# Fitting a nanobody to a flagellar protein, one swap at a time

The target is a flagellar protein from Bacillaceae, or possibly one domain of it. Its binding site combines helices and loops, with hydrophobic side chains alongside charged and polar ones.

Target sequence: MCVWEQFLTVTKELKHTVEQPVTDQNRAGIIADIQKLLAKRDDLLPHLPQPSRSEQELVRAVGNHDLVINQKMEFLFEGLKRDMRNMKKQKKSKQSYTNPYQSISGYDGMYLDHKK

Starting nanobody (VHH): QWQLVESGGGLVQAGGSLRLSCTASGRDIFGDHMGWYRQTAGNEREWVAFIKSNGRTSYADSVKGRFTISRDNAKNTVYLQMNSLKPEDTAVYYCARLSFDFDSGEVEFYWGQGTPVTVSS

Predicted complex (target, then binder):
Amino acid sequence: MCVWEQFLTVTKELKHTVEQPVTDQNRAGIIADIQKLLAKRDDLLPHLPQPSRSEQELVRAVGNHDLVINQKMEFLFEGLKRDMRNMKKQKKSKQSYTNPYQSISGYDGMYLDHKK
Amino acid sequence: QWQLVESGGGLVQAGGSLRLSCTASGRDIFGDHMGWYRQTAGNEREWVAFIKSNGRTSYADSVKGRFTISRDNAKNTVYLQMNSLKPEDTAVYYCARLSFDFDSGEVEFYWGQGTPVTVSS
Repeated sequence: MCVWEQFLTVTKELKHTVEQPVTDQNRAGIIADIQKLLAKRDDLLPHLPQPSRSEQELVRAVGNHDLVINQKMEFLFEGLKRDMRNMKKQKKSKQSYTNPYQSISGYDGMYLDHKK
Repeated sequence: QWQLVESGGGLVQAGGSLRLSCTASGRDIFGDHMGWYRQTAGNEREWVAFIKSNGRTSYADSVKGRFTISRDNAKNTVYLQMNSLKPEDTAVYYCARLSFDFDSGEVEFYWGQGTPVTVSS
């Protein structure tokens, strides 16, 4: 499997993962899967070759999937912020408040150039 | 026109340090992924270090803990700080820009001219 095909495969898995409805039971698992898939993309990214003519459709598919992934990640982060506010309201102590999902908060379509 | 220019290479003794710079002209590097690659005679270019548009970095195992990639978007420049240099690090070092056009799905690879680094024992 060429590097672009590997990258598309991981990108499809990531898209599927972010499209799952998030529940209290599966949230931690979904976050862990996202972290794993982002790490796989990071490992592939520096090794991506100039795509051949036959690979142009693979590249477009990655771009289209990444657009959806960015939108879904944004919704996930907004849901996470709401949940953290609710956890803070339930705690009556002066404990520090830490975002348990900090490791993925920097994702924003990092390998695609956002023009406009 | 759009180009990358490397600088900072030279001759250094083993254990020494060098800082490479890569300055882009034309379009800025904001939103692009940047990397350093190196090549010895008769061999393919090998990846050294990578910095993503979001600032996340990665390194080849052979340079981890010794090399640091960074970017200064205001100066349109990417740096490679090379410490504890070894003779095995001798190569021509190339800066690379990887740009994806999200709207068209096109990928563009840009390479600099290279800057030679020689590490003597």

All structures and binding outcomes here are computational estimates, and none has been measured. Residues are numbered sequentially along each chain, not by an antibody scheme. Each variant makes one swap in the binder and is compared with the template, the best design so far.

## 1. Position 33 in CDR1

What happens on changing histidine 33 to phenylalanine?

Result: The swap is predicted to be deleterious. His33 rests against the target's Met110. The phenylalanine variant cannot be placed reliably on the target, so contacts offer no explanation.

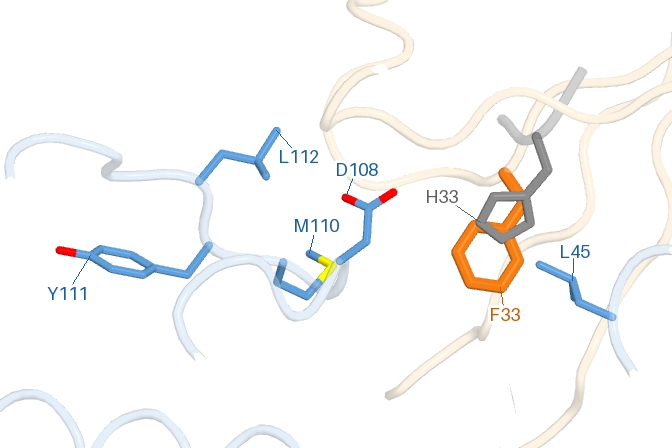
Histidine 33 to phenylalanine near target Met110 and Tyr111, with the old side chain gray, the new one orange and target residues blue. Dashes in these pictures mark polar contacts in a single prediction; the text counts only contacts that most of the models share.

## 2. Position 52 in CDR2

Does changing lysine 52 to arginine matter?

Result: The change is predicted to be neutral, and the template stays. Both side chains form a salt bridge with target Asp42 and touch Leu45. Arginine also reaches target Tyr111, with no evident benefit.

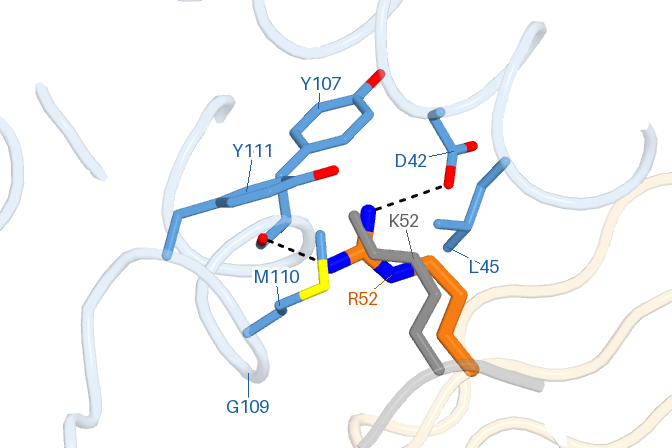
Lysine 52 to arginine, with target Asp42, Leu45 and Tyr111.

## 3. Position 100 in CDR3

How does the interface respond to swapping phenylalanine 100 to arginine?

Result: The modelled interaction is about as strong, so Phe100 stays. Its ring lies against target Trp4, Leu45 and Leu48, whereas arginine meets Tyr111 in a shifted pose. Binder Phe109 gains target Pro51 while binder Phe102 loses Gly63, so gains and losses may cancel.

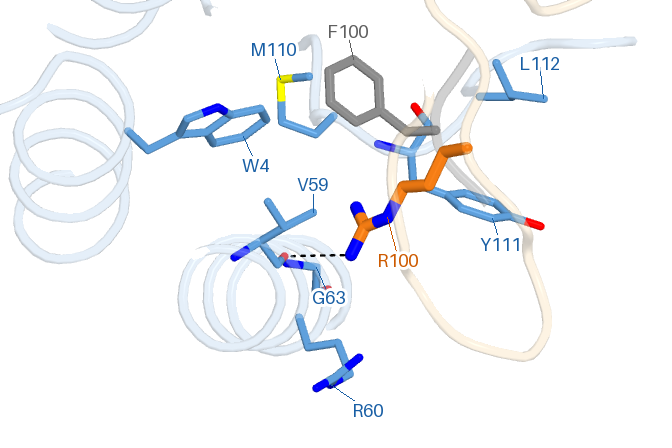
Phenylalanine 100 to arginine, with target Trp4, Tyr111 and Leu112.

## 4. Position 104 in CDR3

What comes of changing serine 104 to arginine?

Result: The swap is predicted to be beneficial, and Arg104 enters the template. Both residues make a backbone hydrogen bond to target Arg60, so local contacts do not explain the gain. Binder Leu98 now touches target Leu45, suggesting an indirect effect.

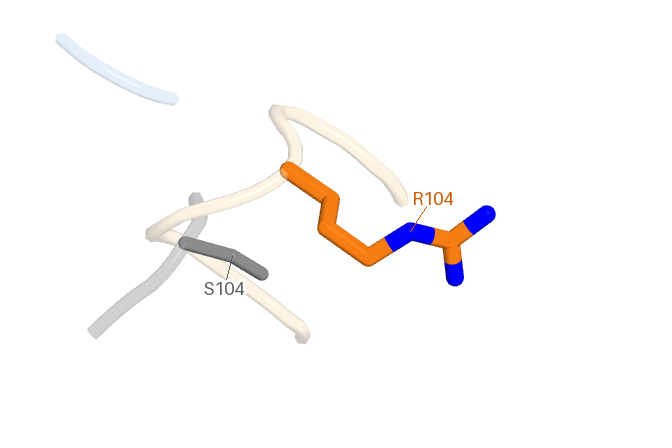
Serine 104 to arginine, with no target residue close enough to draw.

## 5. Position 52 in CDR2

What about lysine 52 to threonine, a short, uncharged side chain?

Result: The modelled interaction gets much stronger, and Thr52 is carried forward. Lysine's salt bridge to target Asp42 and its contact with Leu45 give way to simple packing against Asp42.

Binder Arg56 now also presses against that aspartate, and binder Arg97 pairs with target Asp113, although binder Phe109 loses target Leu48 and Gln50. A compact residue may let its neighbours settle in, which could be worth more than its own salt bridge.

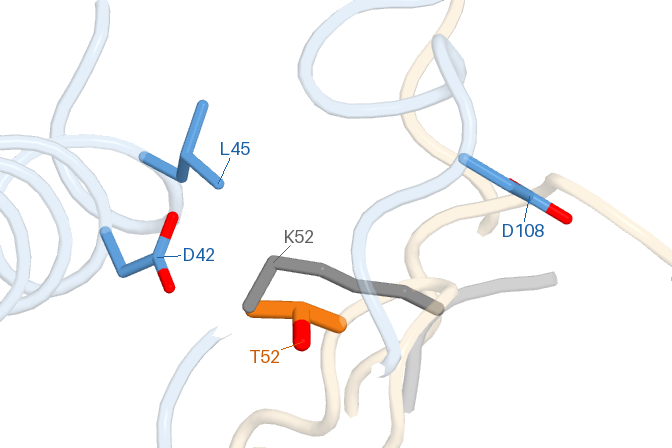
Lysine 52 to threonine, with target Asp42 and Leu45.

## 6. Position 56 in CDR2

What follows from swapping arginine 56 to serine?

Result: This is predicted to be strongly deleterious. Arg56 lies along target Ala39 and Asp42 and forms a salt bridge with the latter. Serine hardly reaches Asp42, and probably lacks both the length and the charge for this role.

Binder His33 also loses its hydrogen bond to the backbone of target Tyr111, and binder Arg97 parts from target Asp113.

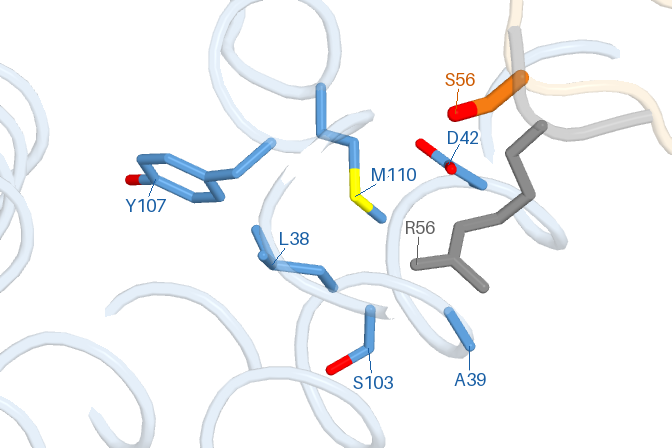
Arginine 56 to serine, with target Ala39 and Asp42.

## 7. Position 54 in CDR2

How does a hydrophobic swap, asparagine 54 to isoleucine, fare?

Result: The modelled interaction gets weaker. Asn54 only grazes target Gly106 and Tyr107, while isoleucine nestles against both, plus Met110 and Tyr111. Binder Asp28 gains a salt bridge to target Lys116, but binder Thr52 leaves target Asp42 and binder His33 loses its hydrogen bond. The new contacts may displace more useful ones.

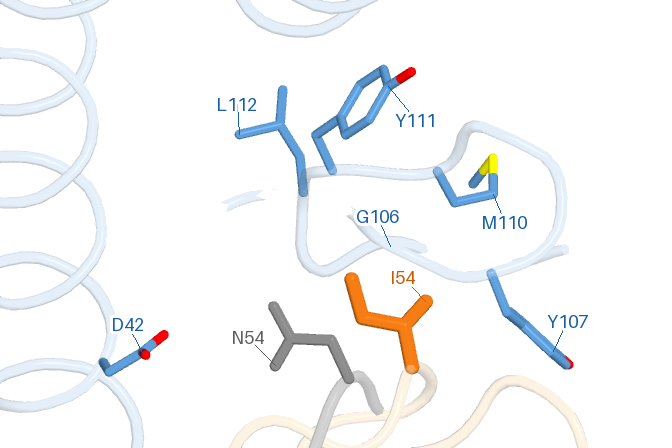
Asparagine 54 to isoleucine, with target Gly106, Tyr107, Met110 and Tyr111.

## 8. Position 105 in CDR3

What is the effect of changing glycine 105 to aspartate?

Result: The predicted effect is neutral, and glycine stays. Gly105 skims the target around Val59 and Arg60, whereas aspartate forms a salt bridge with Arg60. Losses elsewhere, including the bridge between binder Arg97 and target Asp113, may offset that gain.

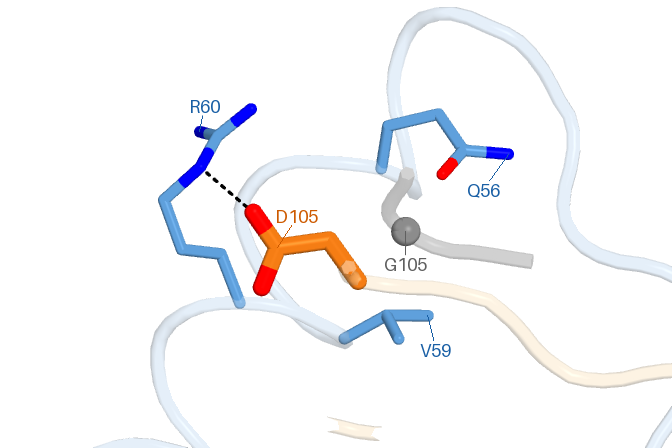
Glycine 105 to aspartate, with target Gln56, Val59 and Arg60.

## 9. Position 98 in CDR3

Where does swapping leucine 98 to tyrosine lead?

Result: The modelled interaction gets much weaker. Leu98 makes a hydrophobic contact with target Leu45, which tyrosine trades for a hydrogen bond to the backbone of Pro46. Binder His33, Arg56 and Arg97 all lose contacts too, suggesting that the larger ring disturbs the surrounding fit.

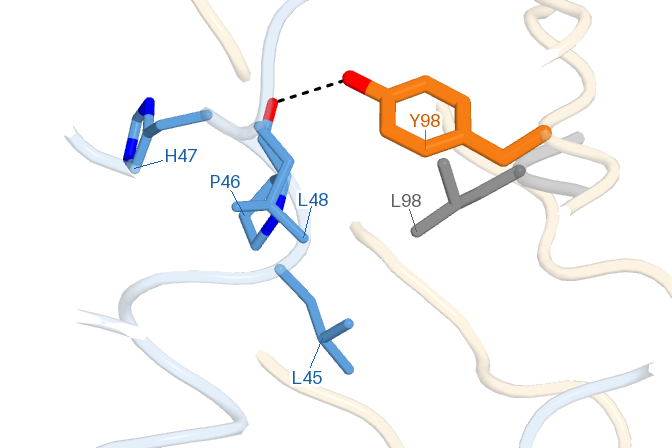
Leucine 98 to tyrosine, with target Leu45 and Pro46.

## 10. Position 104 in CDR3

Does changing arginine 104 to leucine make a difference?

Result: Predicted binding is essentially unchanged, and Arg104 remains. In this template, arginine only brushes target Gln56 and Arg60. Leucine makes a backbone hydrogen bond to Arg60, so the earlier gain over serine probably does not depend on positive charge.

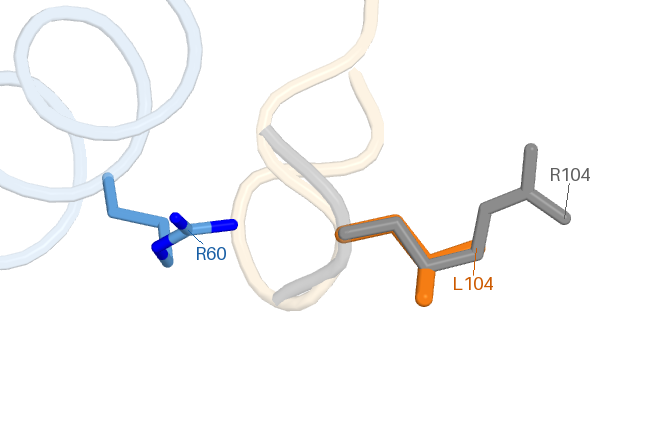
Arginine 104 to leucine, with target Arg60.

## 11. Position 108 in CDR3

What does a charge reversal, glutamate 108 to arginine, do?

Result: It is predicted to be neutral and is not kept. Glutamate has only a glancing contact with target Gln50, and arginine finds no lasting partner. Charge seems to matter little at this edge of the interface.

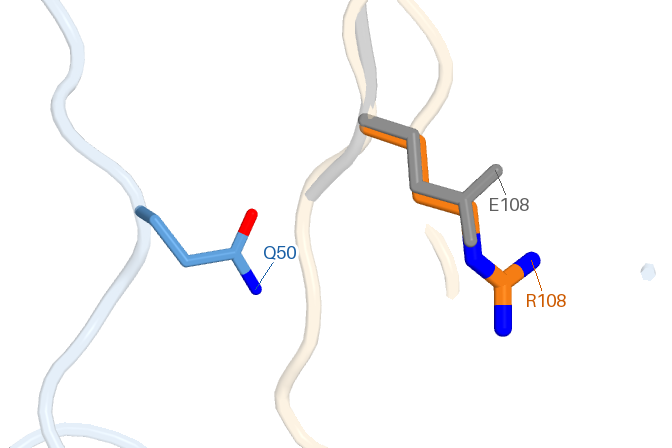
Glutamate 108 to arginine, with target Gln50.

## 12. Position 54 in CDR2

How does asparagine 54 to tyrosine compare with the template?

Result: This swap is predicted to be deleterious. Unlike the lightly engaged asparagine, tyrosine hydrogen-bonds to target Asp42 and leans on Pro100. The pose moves, however, and binder Arg97 loses its salt bridge. As with isoleucine, extra bulk may make local contacts at the expense of the wider fit.

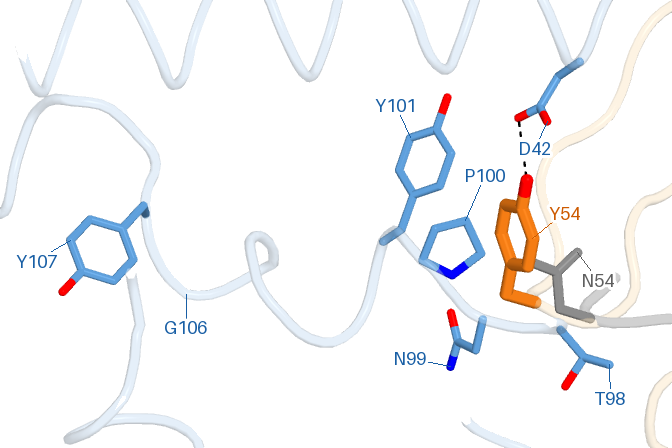
Asparagine 54 to tyrosine, with target Asp42, Pro100 and Tyr107.

## 13. Position 52 in CDR2

What if the swap is threonine 52 to asparagine?

Result: The modelled interaction gets weaker. Packing against target Asp42 becomes a hydrogen bond, and the binder shifts. Its Phe102 gains target Trp4 and Phe7, but its His33, Arg97 and Leu98 lose contacts. Taken with lysine and arginine, this suggests that threonine's compact, branched shape matters more than a polar bond to Asp42.

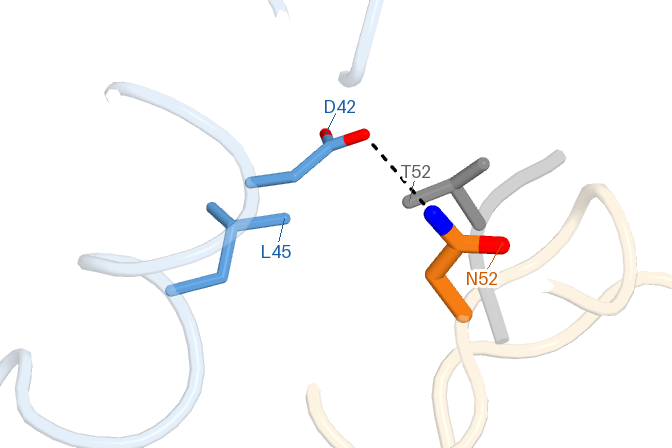
Threonine 52 to asparagine, with target Asp42 and Leu45.

## 14. Position 102 in CDR3

How does an exchange of rings, phenylalanine 102 to histidine, turn out?

Result: Histidine is predicted to be deleterious. Phe102 sits among target Val59, Val62, Gly63, Leu112 and His114. In an altered pose, histidine keeps Gly63, touches Met110 and hydrogen-bonds to Asp66. That bond apparently cannot replace the fit of a nonpolar ring in a largely hydrophobic patch.

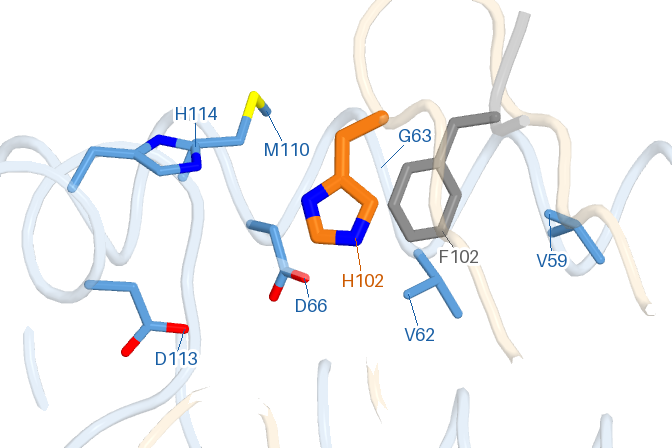
Phenylalanine 102 to histidine, with target Val59, Val62, Gly63 and Asp66.

## 15. Position 103 in CDR3

What does changing aspartate 103 to tyrosine bring?

Result: The modelled interaction holds roughly steady, so Asp103 stays. Aspartate just reaches target Arg60, and tyrosine is similarly loose beside Leu67 and Lys116. The binder repositions, gaining contacts through Val107 and Phe109 and losing others through His33 and Arg97, perhaps an even trade.

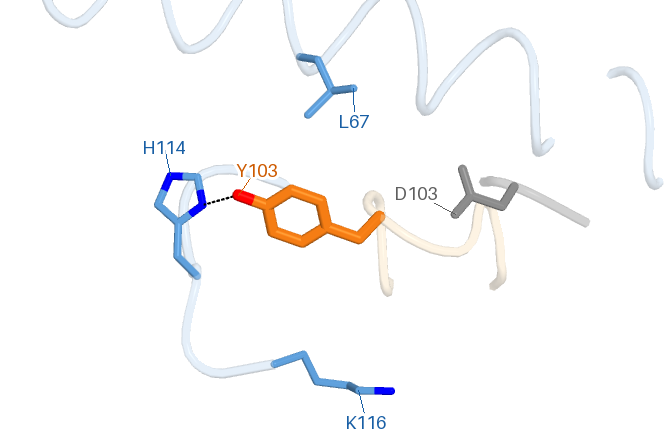
Aspartate 103 to tyrosine, with the old binder laid onto the new pose near target Leu67, His114 and Lys116.

## 16. Position 106 in CDR3

Does shortening glutamate 106 to aspartate change anything?

Result: The modelled interaction gets stronger, and Asp106 joins the template. Glutamate makes only faint contact around target Gln50 and Pro51, while aspartate hydrogen-bonds to Gln50. The shorter side chain may position the same acidic group better. Binder Phe100 also gains a backbone hydrogen bond to target Asp113, which loses its salt bridge with binder Arg97.

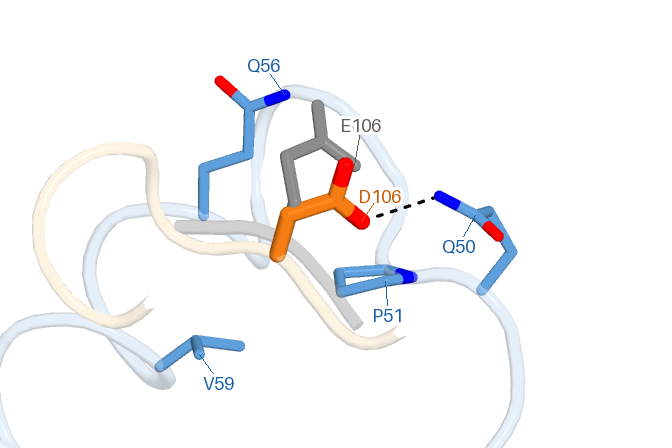
Glutamate 106 to aspartate, with target Gln50 and Pro51.

## 17. Position 100 in CDR3

What happens on swapping phenylalanine 100 to aspartate?

Result: The change is predicted to be deleterious, and Phe100 stays. In this template it touches target Trp4, Phe7, Leu45, Leu48, Leu112 and Asp113. Aspartate holds on to none of them, and binder Phe102 moves onto target Trp4 and Phe7 as the pose changes.

A short, charged group probably suits this hydrophobic patch poorly. Arginine was tolerated, but it found another contact and was tested in a template where Phe100 was less engaged.

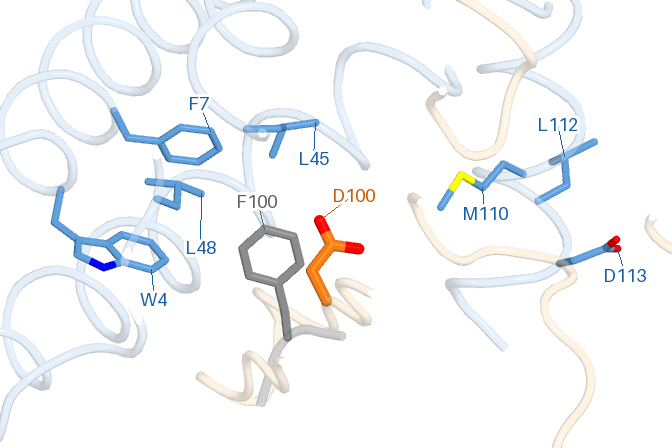
Phenylalanine 100 to aspartate, with target Trp4, Phe7, Leu45, Leu48 and Leu112.

## The best design

The best design is variant 16, which combines serine 104 to arginine, lysine 52 to threonine and glutamate 106 to aspartate. Its modelled interaction is much stronger than that of the starting nanobody, and its interface is predicted with confidence.

Final sequence: QWQLVESGGGLVQAGGSLRLSCTASGRDIFGDHMGWYRQTAGNEREWVAFITSNGRTSYADSVKGRFTISRDNAKNTVYLQMNSLKPEDTAVYYCARLSFDFDRGDVEFYWGQGTPVTVSS

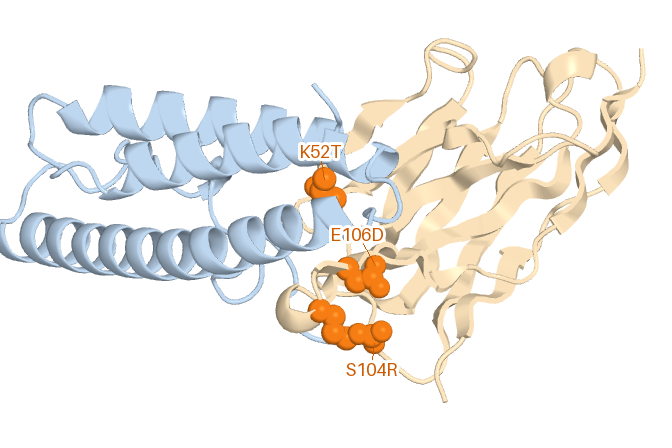
The whole final complex, with the target pale blue, the binder pale orange and side chains that differ from the start as orange spheres.

## What this target wants from a binder

The predictions favor a hydrophobic core in CDR3: Leu98 against target Leu45, Phe100 in the patch around target Trp4 and Phe7, and Phe102 beside target Val59 and Val62. Binder Tyr37, Trp47 and Phe50 gather around target Pro46, while binder Phe30 and Val107 add further packing, though none of these five was varied.

Around target Asp42, the models prefer a compact threonine at binder position 52 and a long, positive arginine at 56. Near target Gln50, they prefer a short, hydrogen-bonding aspartate at 106. Arginine and leucine do about equally well at 104, and positions 103, 105 and 108 tolerate the swaps tried.

In the binder, the predictions argue against phenylalanine at 33, lysine, arginine or asparagine at 52, bulky hydrophobic residues at 54, serine at 56, tyrosine at 98, aspartate at 100 and histidine at 102. They give little reason to add a hydrogen bond or salt bridge at the cost of the hydrophobic fit.